A phenylalanine on a loop of Tubby C 2, a protein from Ruminococcus, sits at the center of this site. A 92-residue minibinder gathers side chains from two helices around that ring, and its second helix continues along a proline-containing strand. The structures and binding outcomes here are all in silico predictions, not measurements.

Target sequence: MVLYIIPKGSKYNVQDEKGRIIYTIKKKGFGGKMQLFDASGYEMYTMTSDFSQKHPSFDILLDGKPYIMVKCKSRFLDPSIVGQGNMGTYWLKSQNRMRFELTKDDVNIGSILSQPMPKGDVQFEMTINDKEFDDALVLFAVCIDFSFYKYKK

Starting binder: GIEQQIKITEAKIQSLQDQIAAVLKAYAPVNAKAEKLEALIDANPGSGKEKDYRRQYNEEEAIANPLEKKLDALYKERHKAKYVLLKLREAQ

Predicted structure:
């Protein structure tokens, strides 16, 4: 399956190849909390971010409980993000900070490609095996965005 | 023309990639030393050794920080140049 994660001001629209919006990612409040909604407006996941350390981290929550704990491991020499969840360990790894290969327990399950947009914005193309897809994984594009493109520290 | 602008933009992207590679080469030993010091700090809590390792770590961080800022700036310029190249190739 292929999904496009497209920034629209303070939110992201997640679209399929036909341009249909199937998820929305919105900022909640002033603390950097993000919410993932399905097409009907049902909140599926919440993500909190921590930028106080050398490397950013993100907690993806399901019903307020940890679902995938995400940490940027390296920004420059080995650009990478790890996501640790009950269903396995995910890695996003890139040699060029534009194309990230996505693995689950050392098996490649897809990729997230950063695509340039006007005014320095970035949209993302997520390609993932249908059987390995989890709605929460669309938030990995936001983790890439804040770790590599919108990083301010 | 468009073909000339494409060649100029491709050359700009290559120059940015060369500059990124050069800064990464300078950054690698600084980062490696900082990581080693971080491990030594974690292994020696509450000791006089920890205090000295933290001082050394702060010295490496002061060297690393401007290199990291330069890398982020170069990656931003590369991203902008890649957008320009994309639009030029679409117009060809």
């Amino acid at each position: 399956m292929v999904l496009y994660i497209i920034p629209k001001g303070s939110k992201y629209n997640v679209q399929d190849e036909k341009g249909r919006i199937i998820y929305t990612i919105k900022k909640k409040g002033f603390g950097g909390k993000m919410q993932l909604f399905d097409a009907s407006g049902y909140e599926m996941y919440t993500m909190t971010s921590d930028f106080s350390q050398k490397h950013p981290s993100f907690d993806i929550l399901l019903d307020g409980k940890p679902y995938i704990m995400v940490k940027c491991k390296s920004r420059f020499l080995d650009p990478s993000i790890v996501g640790q969840g009950n269903m396995g360990t995910y890695w996003l790894k890139s040699q060029n900070r534009m194309r990230f290969e996505l693995t689950k327990d050392d098996v490649n399950i897809g990729s997230i490609l950063s695509q340039p947009m006007p005014k320095g914005d970035v949209q993302f193309e997520m390609t993932i095996n249908d059987k390995e897809f989890d709605d929460a994984l669309v938030l990995f594009a936001v983790c890439i965005d804040f770790s590599f493109y919108k990083y301010k520290k | 023309g468009i073909e000339q602008q494409i060649k100029i933009t491709e050359a700009k992207i290559q120059s940015l990639q060369d500059q990124i590679a050069a800064v990464l080469k300078a950054y690698a030993p600084v980062n490696a030393k900082a990581e080693k010091l971080e491990a030594l700090i974690d292994a020696n809590p509450g000791s006089g050794k920890e205090k000295d390792y933290r001082r050394q770590y702060n010295e490496e961080e002061a060297i690393a920080n401007p290199l990291e800022k330069k890398l982020d700036a170069l990656y931003k310029e590369r991203h902008k140049a890649k957008y320009v190249l994309l639009k030029l190739r679409e117009a060809q």

Each round makes substitutions in the incumbent, the best binder so far, and is judged against it.

Given A28L/Y75E, the model expects greatly diminished binding. On helix 1, A28 rests against target L77, whereas the larger leucine only grazes it. On helix 2, glutamate still lies against target R97, as Y75 does, but forms no salt bridge. Either crowding at 28 or the missing ring at 75 could be responsible.

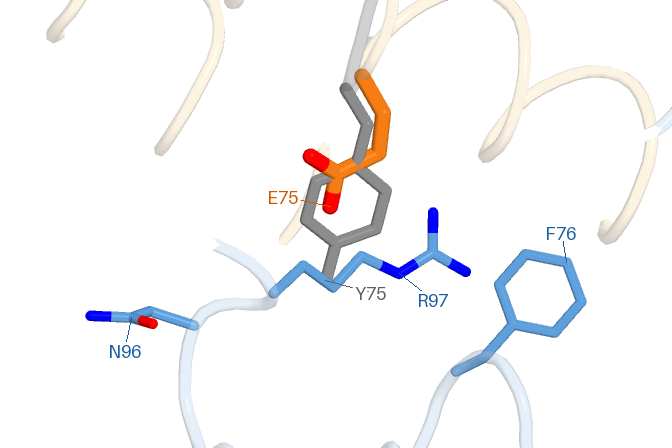
Y75E beside target F76, N96 and R97, with the old side chain gray, the new one orange and the target blue. Here and below, any dashes link polar atoms that lie close in one sampled model; only those that persist from model to model count as bonds in the text.

With Y27R/Y57W, predicted binding weakens sharply. Y27, on helix 1, covers target F76 and L77, while Y57, on helix 2, just brushes target K54. The variant cannot be placed reliably, so its contacts are unknown. A charged arginine seems ill suited to that greasy pair, though the tryptophan may contribute.

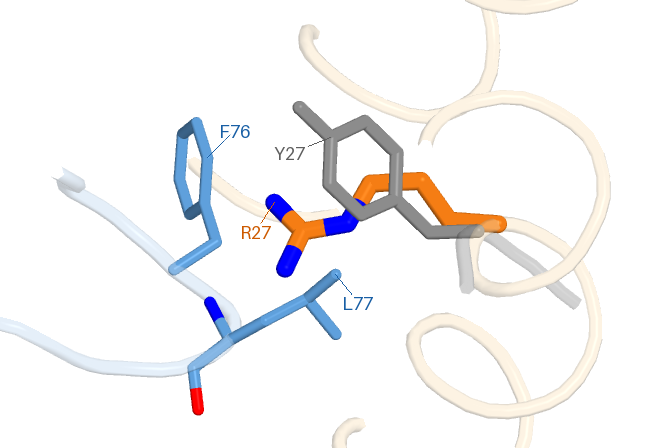
Y27R near target F76 and L77, overlaid on the incumbent's pose.

Y57W/Y83Q is predicted to fall far below the incumbent. W57 finds no lasting partner. Y83, late in helix 2, lies across target P116, M117 and P118; glutamine instead hydrogen-bonds to the backbone of target M117 and K119. Binder L86 gains packing and H79 switches backbone partners, while binder D72 loses its salt bridge to target R97. Aromatic rings stack well on prolines, and the new bonds may be poor compensation, although Y57W again confounds the comparison.

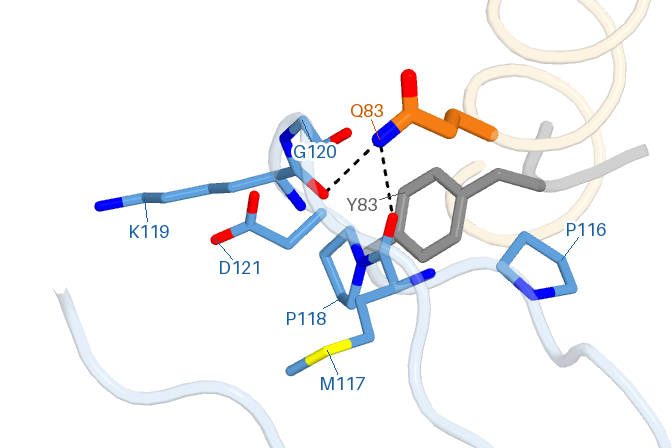
Y83Q along target P116 through D121.

The N31Y variant's engagement with the target likely fades. Both asparagine and tyrosine at this helix 1 position lean on target L77, so the ring adds bulk without finding a new partner. The contacts offer no clear cause for the decline.

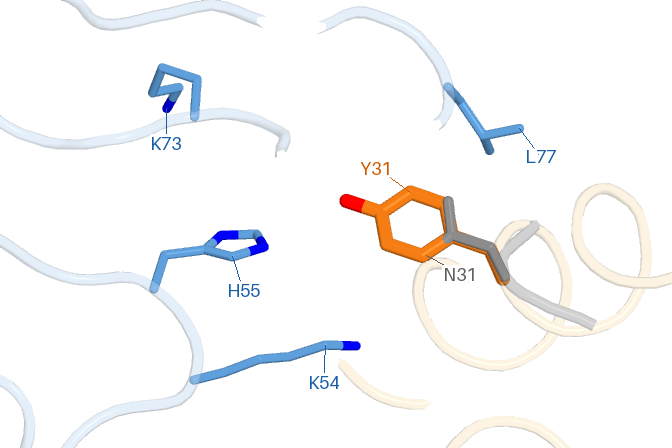
N31Y among target K54, H55, K73 and L77.

The Y27M/H79Q variant shows greatly reduced binding in the model, with no dependable pose. Methionine keeps position 27 hydrophobic but removes the flat face that meets target F76 and L77. H79, on helix 2, nestles against target P116, G120 and V122 and hydrogen-bonds to the backbone of target D121. Glutamine can hydrogen-bond too, but may fill that niche less well. Either lost ring could matter.

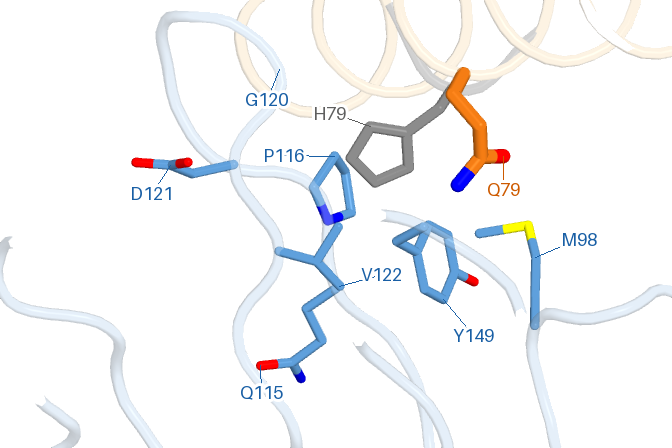
H79Q near target P116, G120, D121 and V122, overlaid on the incumbent's pose.

If Y83R is made, binding is likely to be much poorer. The variant's placement is uncertain, but this lone substitution shows that position 83 matters in its own right. A flexible, charged arginine probably cannot replace the tyrosine's broad contact with target P116, M117 and P118.

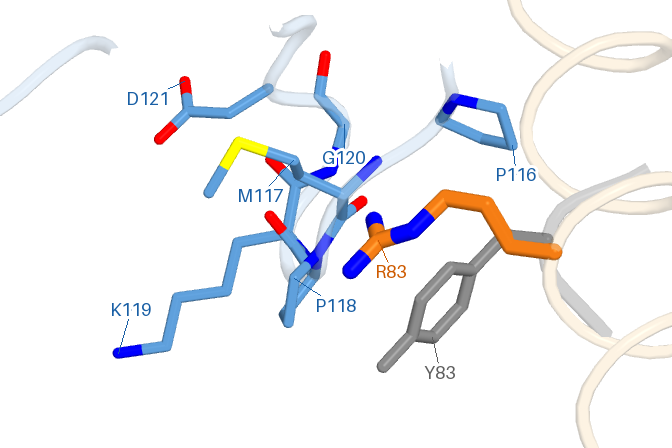
Y83R along target P116 through D121, overlaid on the incumbent's pose.

Given R78H, the model expects essentially unaltered binding, and the incumbent stays. R78, on helix 2, hydrogen-bonds to the backbone of target N96; histidine gives that up and only skims target M98. The bond appears dispensable, perhaps because water competes for it.

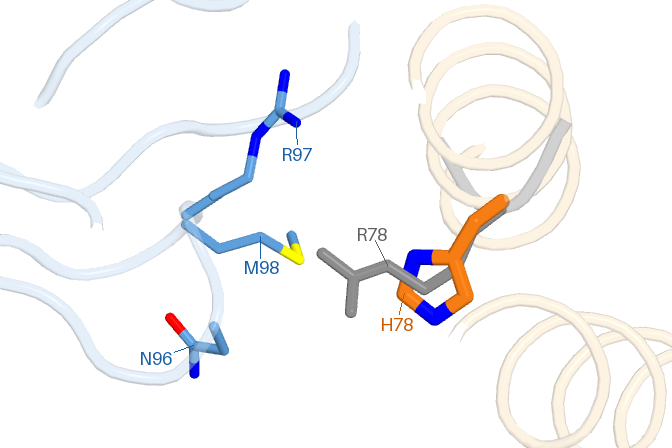
R78H beside target N96, R97 and M98.

With D72S, predicted binding drops steeply. D72, on helix 2, forms salt bridges with target R75 and R97 while touching target F76. The serine variant yields no trustworthy pose. A short, neutral side chain presumably leaves those arginines without their counter-charge.

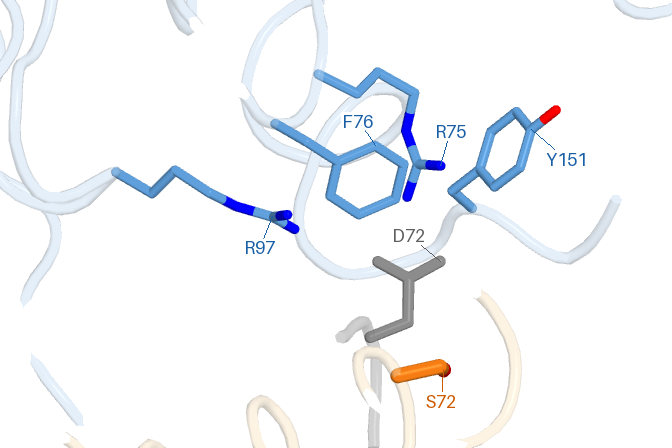
D72S near target R75, F76, R97 and Y151, overlaid on the incumbent's pose.

The model places N31T far below the incumbent. Threonine still meets target L77, as asparagine does, so contacts do not explain the loss. With both a large ring and a small branched side chain faring poorly, asparagine's particular shape or amide may be important.

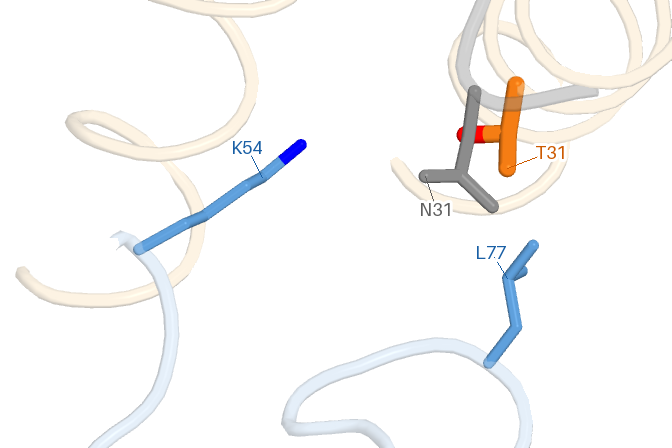
N31T beside target K54 and L77.

The K82L variant's engagement likely remains steady, and the substitution is not kept. On helix 2, lysine and leucine both rest on target M98. This suggests that lysine's hydrocarbon stem supplies the contact and its charge adds little.

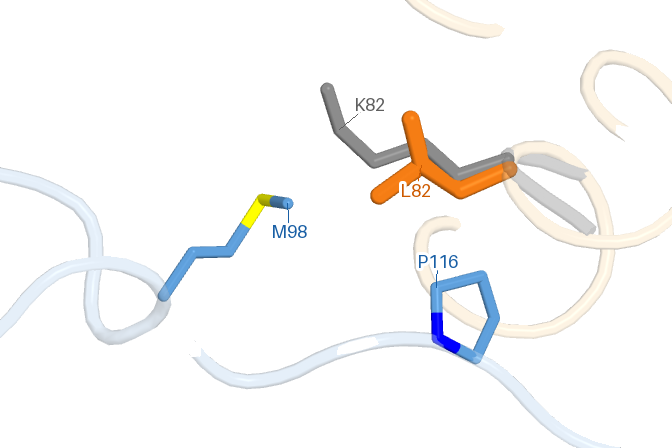
K82L beside target M98 and P116.

The L86M variant shows about the same modelled binding, leaving the incumbent in place. Near the end of helix 2, either side chain only just reaches target P116. Exchanging hydrophobic residues at this fringe appears to change little.

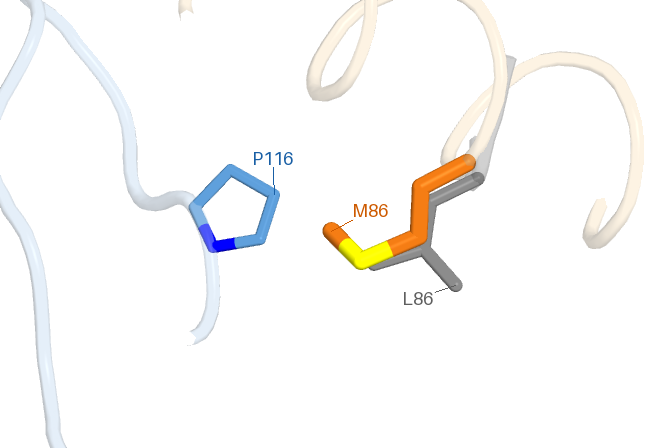
L86M beside target P116.

If E68D/L71I is made, binding is likely to be far poorer. E68 and L71, on helix 2, both press against target F76, and the variant has no reliable pose. The substitutions look conservative, but aspartate has less reach, isoleucine branches nearer the backbone, and both favor helices less. Either could spoil a close fit around the ring.

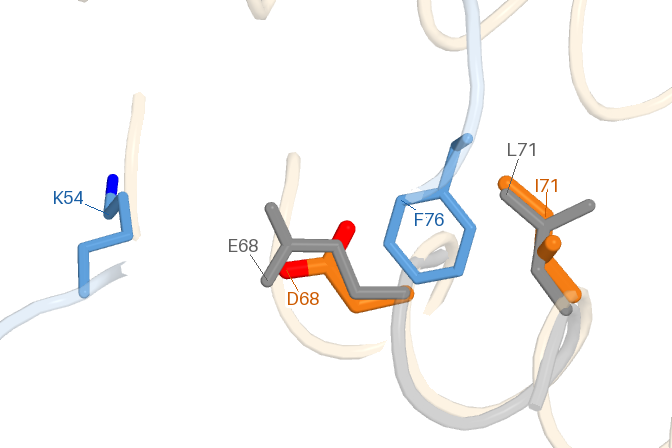
E68D/L71I near target K54 and F76.

Given R78E/K82M, the model expects improved binding, and this variant becomes the incumbent. E78 drops the bond to target N96 and makes no consistent contact, while M82 keeps the packing on target M98. Binder Y75 now also reaches target F76, although binder D72 loses its bridge to target R97. Less positive charge near the target's arginines may help, as may methionine's pliable chain. Neither substitution is tested alone, so the gain belongs to the pair.

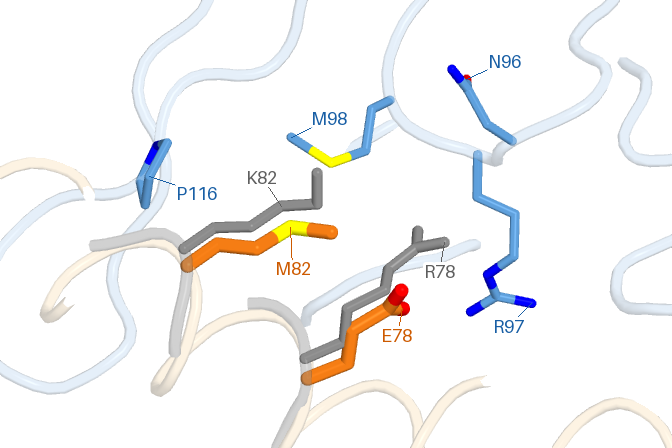
R78E/K82M beside target N96, R97, M98 and P116.

With L24V/Y83V, predicted binding weakens relative to the new incumbent. On helix 1, valine loses L24's contact with target F76 and only brushes target L77. V83 touches target P118 and G120 but gives up P116 and M117. Binder L86 picks up packing on target M117 and P118, and binder H79 trades contact with target V122 for a backbone bond to G120. The shorter side chains probably cover too little surface, though their effects cannot be separated.

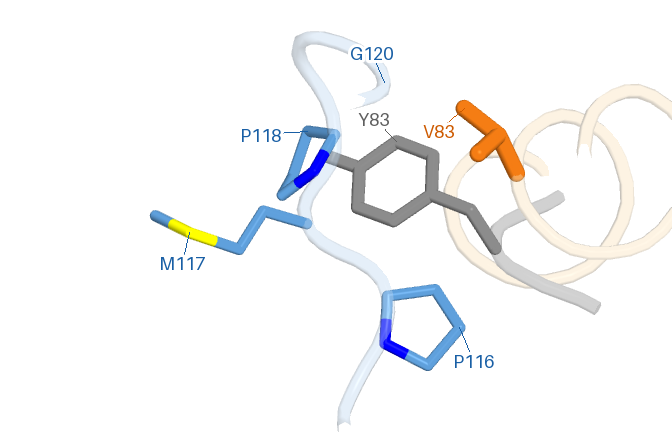
Y83V beside target P116, M117, P118 and G120.

The model ranks E61M above the incumbent, and the substitution is kept. E61, on helix 2, forms a salt bridge with target K54; methionine packs against that lysine instead. Binder Y27 gains a hydrogen bond to target K54, binder E38 gains one to target H55, and binder L24 extends to target L77. Releasing the lysine may let its loop settle against helix 1, repaying the lost bridge.

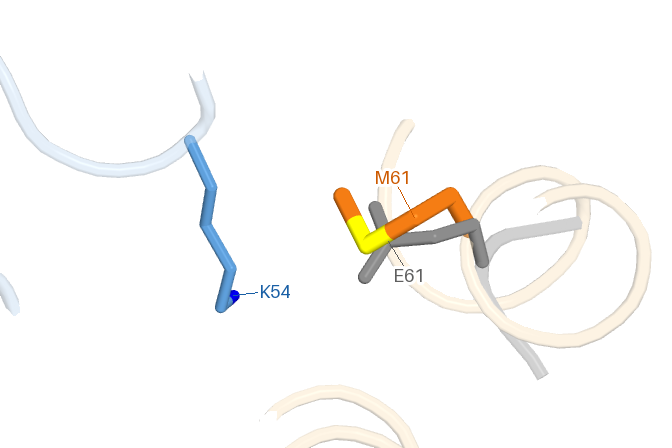
E61M beside target K54.

The best design overall carries E61M/R78E/K82M and is predicted to bind far better than the start, with a confidently modelled interface. In it, target K54 also hydrogen-bonds to binder N31 and forms a salt bridge with binder E68.

Final binder: GIEQQIKITEAKIQSLQDQIAAVLKAYAPVNAKAEKLEALIDANPGSGKEKDYRRQYNEEMAIANPLEKKLDALYKEEHKAMYVLLKLREAQ

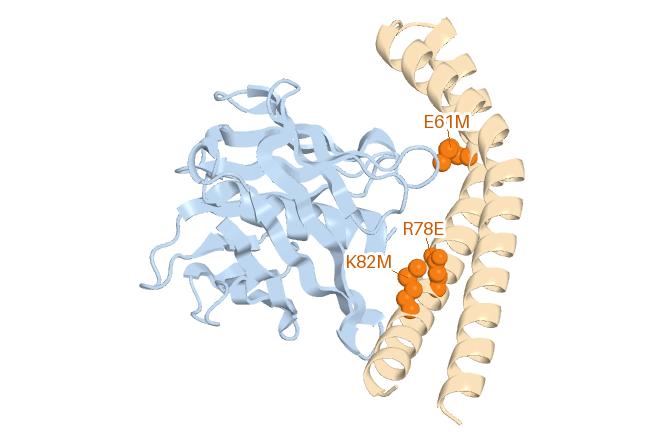
The final complex, with the target pale blue, the binder pale orange and the substituted side chains as orange spheres.

The predictions favor a binder that encloses target F76 and L77 with L24, Y27, A28, N31, E68, L71 and Y75: rings and leucines for coverage, a small residue at 28, asparagine at 31 and a long acid at 68. Most of these are tested only in pairs, so their individual weights are uncertain. Firmer evidence supports an acid at 72, facing target R75, and tyrosine at 83, across target P116 to P118, with H79 packing nearby.

At the edges, the model favors methionine at 61 against target K54, and E78 together with M82 near target M98. Positions 78, 82 and 86 tolerate some variation. The changes to avoid, by these predictions, are neutralizing D72, replacing N31 with tyrosine or threonine, trading the interface rings for polar or small side chains, and disturbing the fit around target F76.